A glutamate on one helix of the target, a cytoplasmic protein from Zoopagomycota fungi, offers a negative charge to an approaching binder. The binder here is a nanobody, and both chains are numbered sequentially, not by an antibody scheme. All structures and binding effects described here come from prediction, not measurement.

Target: MSKTTAANRGTLTVRLIKSFEYRTFKNIVLRDVDFAHTTAGELKARIQTEIHTASGMKPFRTVPYDTLKIYTKAHGAKMANQTNNLIINLDNNEWILSNDHDMLDYHGIGHETEISYYNREAFEQFKHNPEVKW

Starting nanobody: QVQLVESGGGLVQPGGSLRLSCAASRSDDDIYYIGWYRQAPGKERESVASHFPFIGPSYADSVKGRFTISRDNAKNTVYLQMNSLKPEDTAVYYCTTLFLRPSSRSWGQGTQVTVSS

Predicted complex (target, then binder):
């Protein structure tokens, strides 16, 4: 019988992205997430509830969030000059949580995983024009 | 402590319809999610239909277009309308809620749905 311990429950960091061109985002930390028994849709619901109920979240309540994408599967503390990937993984489309009914651990999400929450249309516009200035 | 009571299950022929109900014993401001799971014999419990605050309904691919989730706020009741039922929909259907503070989940006792000739 395999042991099921605190490794199945843990902490996620969610990067709430308001703007790609201005790199406006905020991290929120969700504790006590049950990765084997929480779906991607249930995670979205928890995040939306945090956005609408927690203090200091007002600027993020108007963003039409629709997409979760893994940023990194393990915390990798990097030097400050890692700015070219600071808020979202630009490539790995397979890291998008495309099925709201999949359990988080099916996607390899676990303790200290970092996930971006963003608007897909805004991201696609940014990818086509990544140097948007004025 | 919230108690969830499911009803509306039964035996139905393929192509038929059933309407499941899930009544919560009381309203709670910390409930942020109500949804339906199901568990078929020999299989793991799976998410089927969800009613998300601020987002709206979502459905598993296997039931999309056939099932509809709805809510009666006055009665603290969530419904699952199941149309065009297939034998593979046979399962125990469970209502569940998620609470934010502290983070936790509650389950109903389940209601059996059997789709058979």
């Amino acid at each position: 019988m395999s042991k099921t311990t605190a490794a199945n429950r843990g902490t996620l960091t969610v990067r709430l992205i308001k703007s790609f061109e201005y790199r406006t985002f905020k991290n929120i930390v969700l504790r006590d997430v049950d990765f084997a028994h929480t779906t991607a849709g249930e995670l979205k619901a928890r995040i939306q509830t945090e956005i609408h109920t927690a203090s200091g979240m007002k600027p993020f309540r108007t963003v039409p969030y629709d997409t979760l994408k893994i940023y990194t599967k393990a915390h990798g503390a990097k030097m400050a000059n890692q700015t070219n990937n600071l808020i979202i993984n630009l490539d790995n489309n397979e890291w998008i949580l495309s099925n709201d009914h999949d359990m988080l651990d099916y996607h390899g999400i676990g303790h200290e995983t970092e996930i971006s929450y963003y608007n897909r249309e805004a991201f696609e516009q940014f990818k086509h024009n990544p140097e948007v200035k004025w | 402590q919230v108690q969830l009571v499911e009803s509306g299950g039964g035996l139905v022929q393929p192509g038929g319809s059933l309407r499941l109900s899930c009544a919560a014993s009381r309203s709670d401001d910390d409930i942020y999610y109500i949804g339906w799971y199901r568990q078929a014999p020999g299989k793991e419990r799976e998410s089927v239909a969800s009613h998300f605050p601020f987002i709206g309904p979502s459905y598993a691919d296997s039931v999309k277009g056939r099932f509809t989730i709805s809510r009666d706020n006055a009665k603290n009741t969530v419904y699952l309308q199941m149309n065009s039922l297939k034998p593979e929909d046979t399962a125990v259907y469970y209502c569940t809620t998620l609470f934010l503070r502290p983070s936790s989940r509650s389950w109903g006792q389940g209601t059996q749905v059997t789709v058979s000739s």

That glutamate is E42. The site follows its helix from G41 to T53 and includes the target's loop residues H37, D100 and H101. Each variant mutates the incumbent, the best nanobody so far, and is compared with it.

Problem: Is the L98I variant predicted to bind worse than the incumbent?

Solution: Yes, worse. Leucine and isoleucine at this CDR3 position both pack against target E42, but framework A60 stops packing on target H101. Branching nearer the backbone may shift the fit.

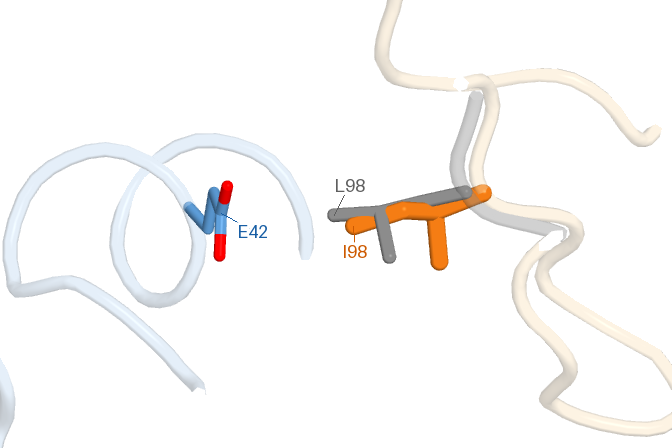
L98I beside target E42, with the old side chain gray, the new one orange and the target blue. Only one of the repeated predictions is pictured each time, with dashes for its possible hydrogen bonds; only those that persist from model to model count as bonds in the text.

Problem: Classify the predicted effect of F54L/S58K/R105E on binding as increased, decreased or unchanged.

Solution: Greatly decreased, with no reliable binding pose. In CDR2, F54 lay against target Q48 and H52, and S58 hydrogen-bonded to target D100 and H101. In CDR3, R105 formed a salt bridge with target E42, which glutamate would probably repel. The three effects cannot be separated.

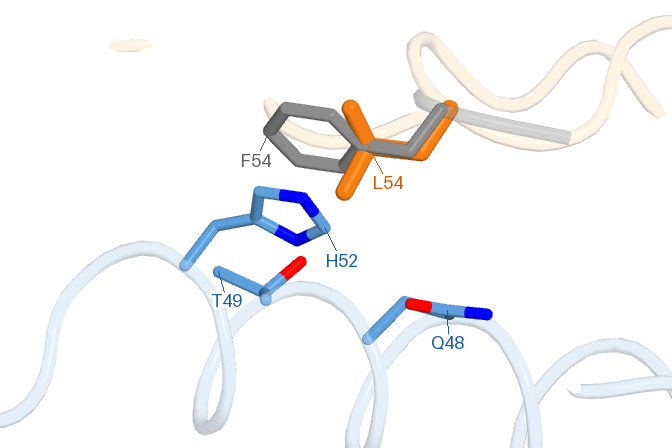
F54L overlaid on the incumbent's pose, near target Q48, T49 and H52.

Problem: Describe the modelled binding consequence of L100P.

Solution: None. This CDR3 position trades packing on target R46 for T49, while the nanobody's Y32 loses target A45 and R46. The contacts do not explain why those losses are tolerated. L100 stays.

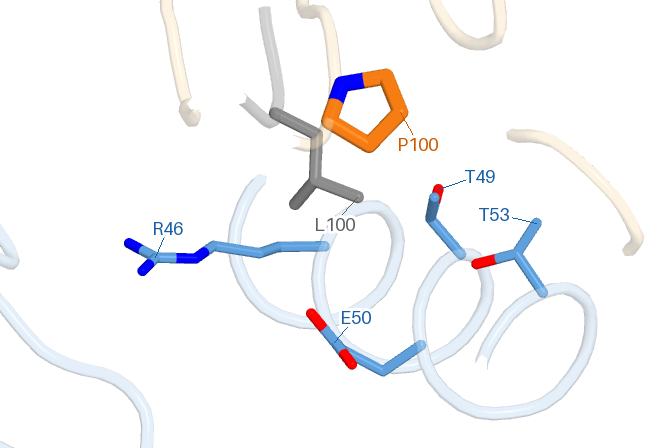
L100P with target R46, T49, E50 and T53.

Problem: Is F54L/I55E/R105G expected to compromise binding?

Solution: Yes, severely, and the model cannot place the nanobody with confidence. I55 in CDR2 rested against target K44 and Q48. Glutamate might pair with that lysine, but it gives up a hydrophobic side chain, while F54 loses its ring and R105 its whole side chain. Any of these could contribute.

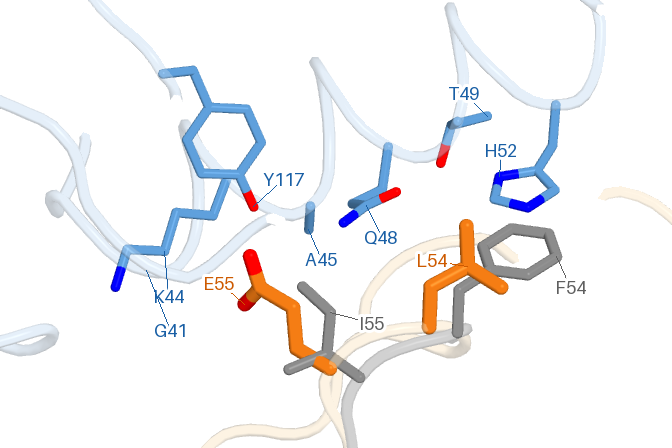
I55E and F54L overlaid on the incumbent's pose, near target K44, Q48 and H52.

Problem: Is predicted binding enhanced by F54Y/Y59L/R105F?

Solution: No, it is sharply diminished, and no dependable pose emerges. Tyrosine preserves the ring at 54. Y59 in CDR2 bonded to target H101 through its backbone, which leucine could also do. Losing the R105 salt bridge is therefore a plausible cause, though it is not isolated.

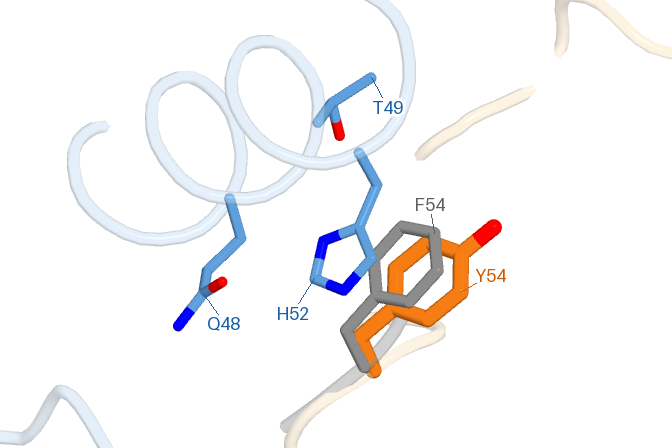
F54Y overlaid on the incumbent's pose, near target Q48, T49 and H52.

Problem: Would S50T be expected to raise or lower binding?

Solution: Lower it, most likely. Either residue at this CDR2 position only grazes target H101. Elsewhere, the nanobody's Y32 loses target A45, R46 and T49, while its I31 and L100 gain T49 and its F52 gains E42. The extra methyl may rearrange the loops at a net cost.

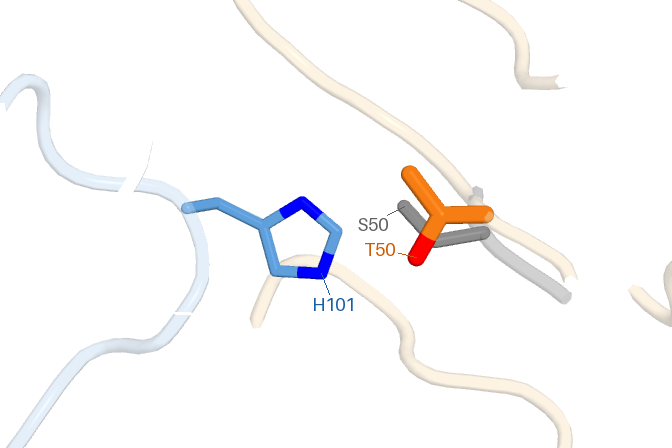
S50T beside target H101.

Problem: Does R105N bind worse than the incumbent in the model?

Solution: Yes, far worse, with no credible pose. Arginine both paired with target E42 and hydrogen-bonded to the backbone of target H37. Asparagine is short and neutral, and presumably cannot span the two. This single mutation suggests that losing R105 could suffice to explain the earlier variants lacking it.

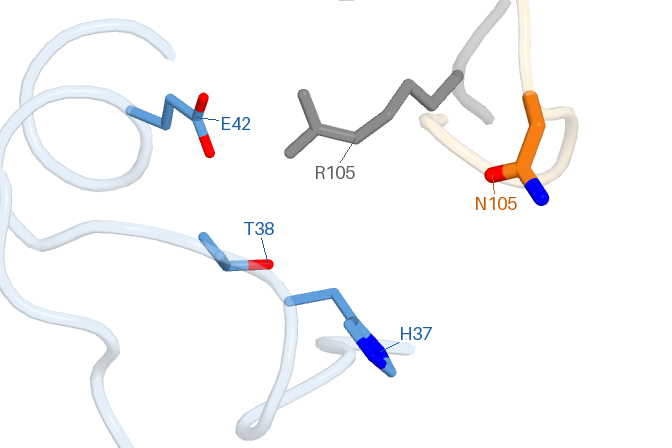
R105N overlaid on the incumbent's pose, near target H37, T38 and E42.

Problem: Is computed binding increased, decreased or unchanged by Y33M/S58I/L98F?

Solution: Greatly decreased, and the pose becomes uncertain even with R105 present. Y33 in CDR1 and L98 both packed on target E42, where phenylalanine may be too bulky. Isoleucine also removes the hydroxyl that S58 offered the target's D100–H101 loop. No one mutation can be blamed.

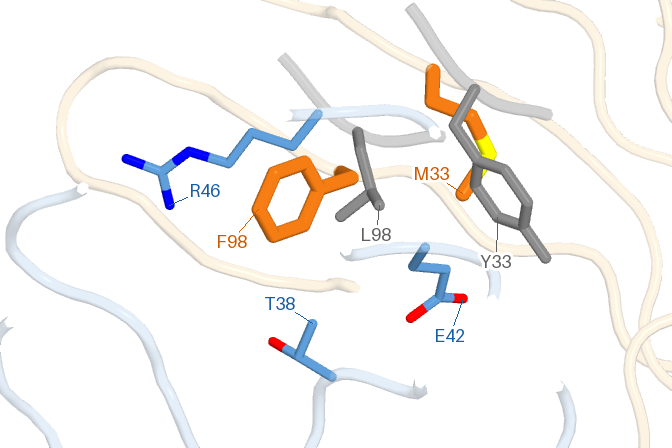
Y33M and L98F with target T38, E42 and R46.

Problem: What is the predicted binding consequence of I31F?

Solution: Improvement. Neither residue at this CDR1 position touches the target consistently, so the contacts give no explanation; an effect on loop shape is possible. The I31F variant becomes the incumbent.

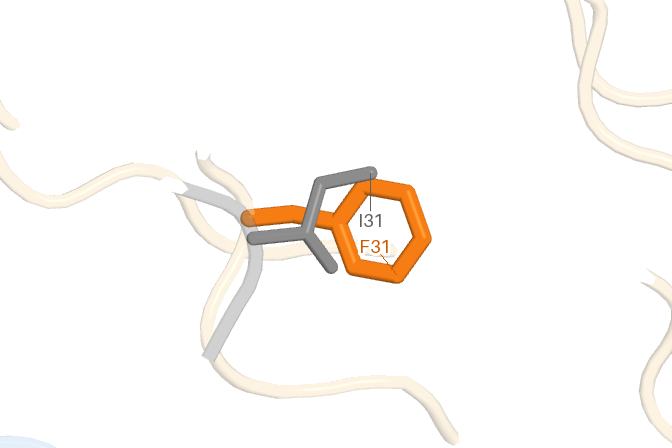
I31F, with no target residue near enough to be drawn.

Problem: Does Y33K/F52M/F54N compromise predicted binding?

Solution: Yes, badly, leaving no trustworthy pose. In this incumbent Y33 packs on and hydrogen-bonds to target E42, F52 in CDR2 covers target G41 and A45, and F54 meets target Q48 and H52. Removing three rings probably costs more packing than a lysine near E42 could repay.

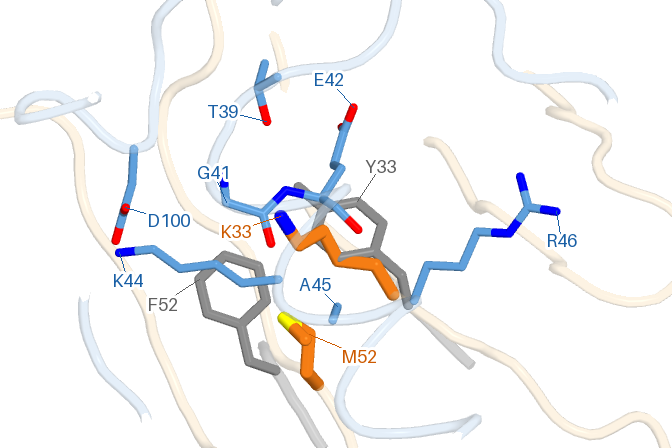
Y33K and F52M overlaid on the incumbent's pose, near target G41, E42, A45 and R46.

Problem: Is modelled binding enhanced by F52Y?

Solution: No, it is essentially unaltered. Tyrosine still covers target G41 and A45, whose small size leaves room for a ring, and also reaches target E42. The added contact brings no clear benefit, and the incumbent stands.

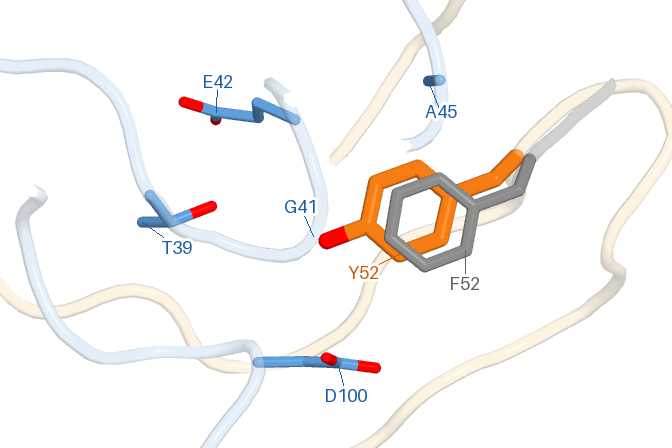
F52Y with target T39, G41, E42, A45 and D100.

Problem: Should S50K/Y59F/R105I be expected to raise or lower binding?

Solution: Lower it, and by a lot; the nanobody has no convincing placement. Isoleucine cannot reproduce the bonds from R105 to target E42 and H37, consistent with every earlier replacement there. Lysine may also crowd position 50 near target H101, whereas F59 retains the backbone group that bonded to that histidine.

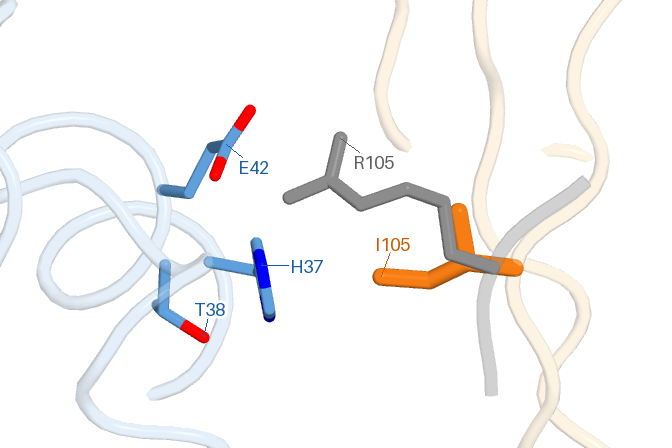
R105I overlaid on the incumbent's pose, near target H37, T38 and E42.

Problem: Is Y33V/F52Y/S103N computed to bind worse than the incumbent?

Solution: No, better. S103 in CDR3 only brushed target R46, whereas the longer asparagine packs on it and hydrogen-bonds to the backbone of target D32. Y52 again adds target E42. V33 gives up tyrosine's contacts with E42 and just grazes target A45, and S58 loses its bond to target D100. Since F52Y alone was neutral, the gain probably involves one or both of the others. All three are carried forward.

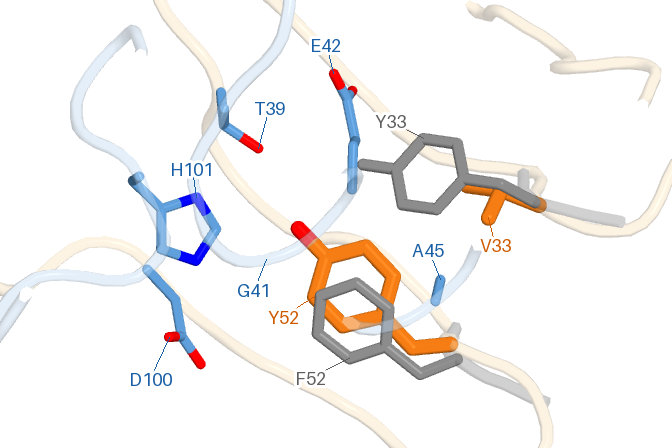
F52Y and Y33V with target G41, E42, A45, D100 and H101.

Problem: Classify predicted binding after F54L as increased, decreased or unchanged.

Solution: Greatly decreased. Phenylalanine spans target Q48, T49 and H52, but leucine holds only H52, and the nanobody's adjacent P53 loses target A45. A broad, flat ring seems to cover this stretch of helix in a way that leucine cannot.

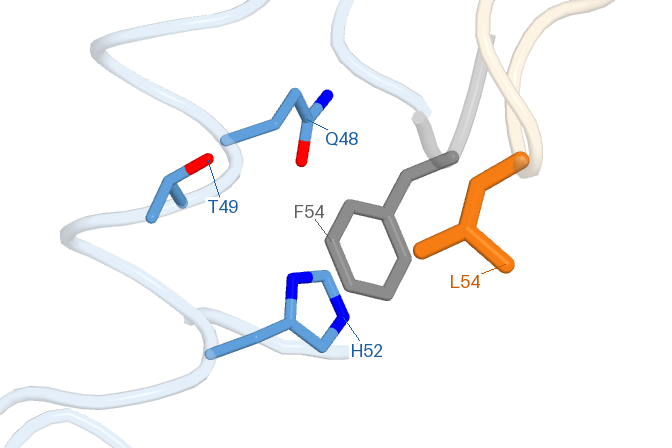
F54L with target Q48, T49 and H52.

Problem: Give the expected binding consequence of D29F/P53L/L98I.

Solution: Improvement. Position 29 in CDR1 has no lasting target contact before or after. In CDR2, position 53 exchanges packing on target A45 for light touches on Q48 and T49. I98 still packs on target E42, now joined by V33, while L100 leaves target R46. The contacts do not clearly explain the gain. L98I alone was unfavorable earlier, so its partners may outweigh it or the new background may suit it. This variant becomes the incumbent.

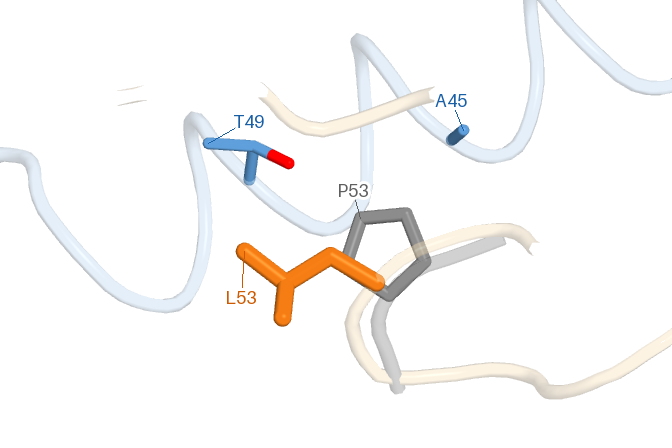
P53L with target A45 and T49.

The best design overall carries D29F/I31F/Y33V/F52Y/P53L/L98I/S103N. It is predicted to bind far better than the starting nanobody, with a confidently modelled interface.

Final nanobody: QVQLVESGGGLVQPGGSLRLSCAASRSDFDFYVIGWYRQAPGKERESVASHYLFIGPSYADSVKGRFTISRDNAKNTVYLQMNSLKPEDTAVYYCTTIFLRPNSRSWGQGTQVTVSS

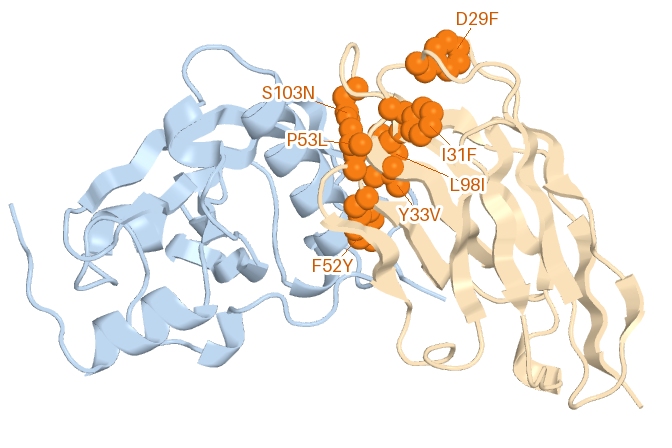
The final complex, with the target pale blue, the nanobody pale orange and side chains that differ from the start as orange spheres.

For this target, the predictions favor a binder that surrounds E42. The nanobody's R105 supplies a long, positive side chain that also reaches target H37, its framework Y37 adds a hydrogen bond, and its V33, Y52 and I98 pack around the glutamate.

Along the target's helix, they favor aromatic rings: phenylalanine or tyrosine at binder position 52 over G41 and A45, phenylalanine at 54 over Q48, T49 and H52, and Y32 over A45, R46 and T49. The nanobody's I55 covers target K44 and Q48, its N103 rests on R46, and its R101 hydrogen-bonds to T53. Target H101 is held by the binder's small, polar S47 and S58 and by its backbone at 58 to 60. The evidence is firmest for R105 and F54, where single mutations bring large predicted losses; several other positions were never varied alone.

The predictions argue against replacing R105, shrinking F54 to leucine, enlarging S50 or removing several interface rings at once. They also reward attention to residues off the interface, such as F31, whose benefit shows in no direct contact.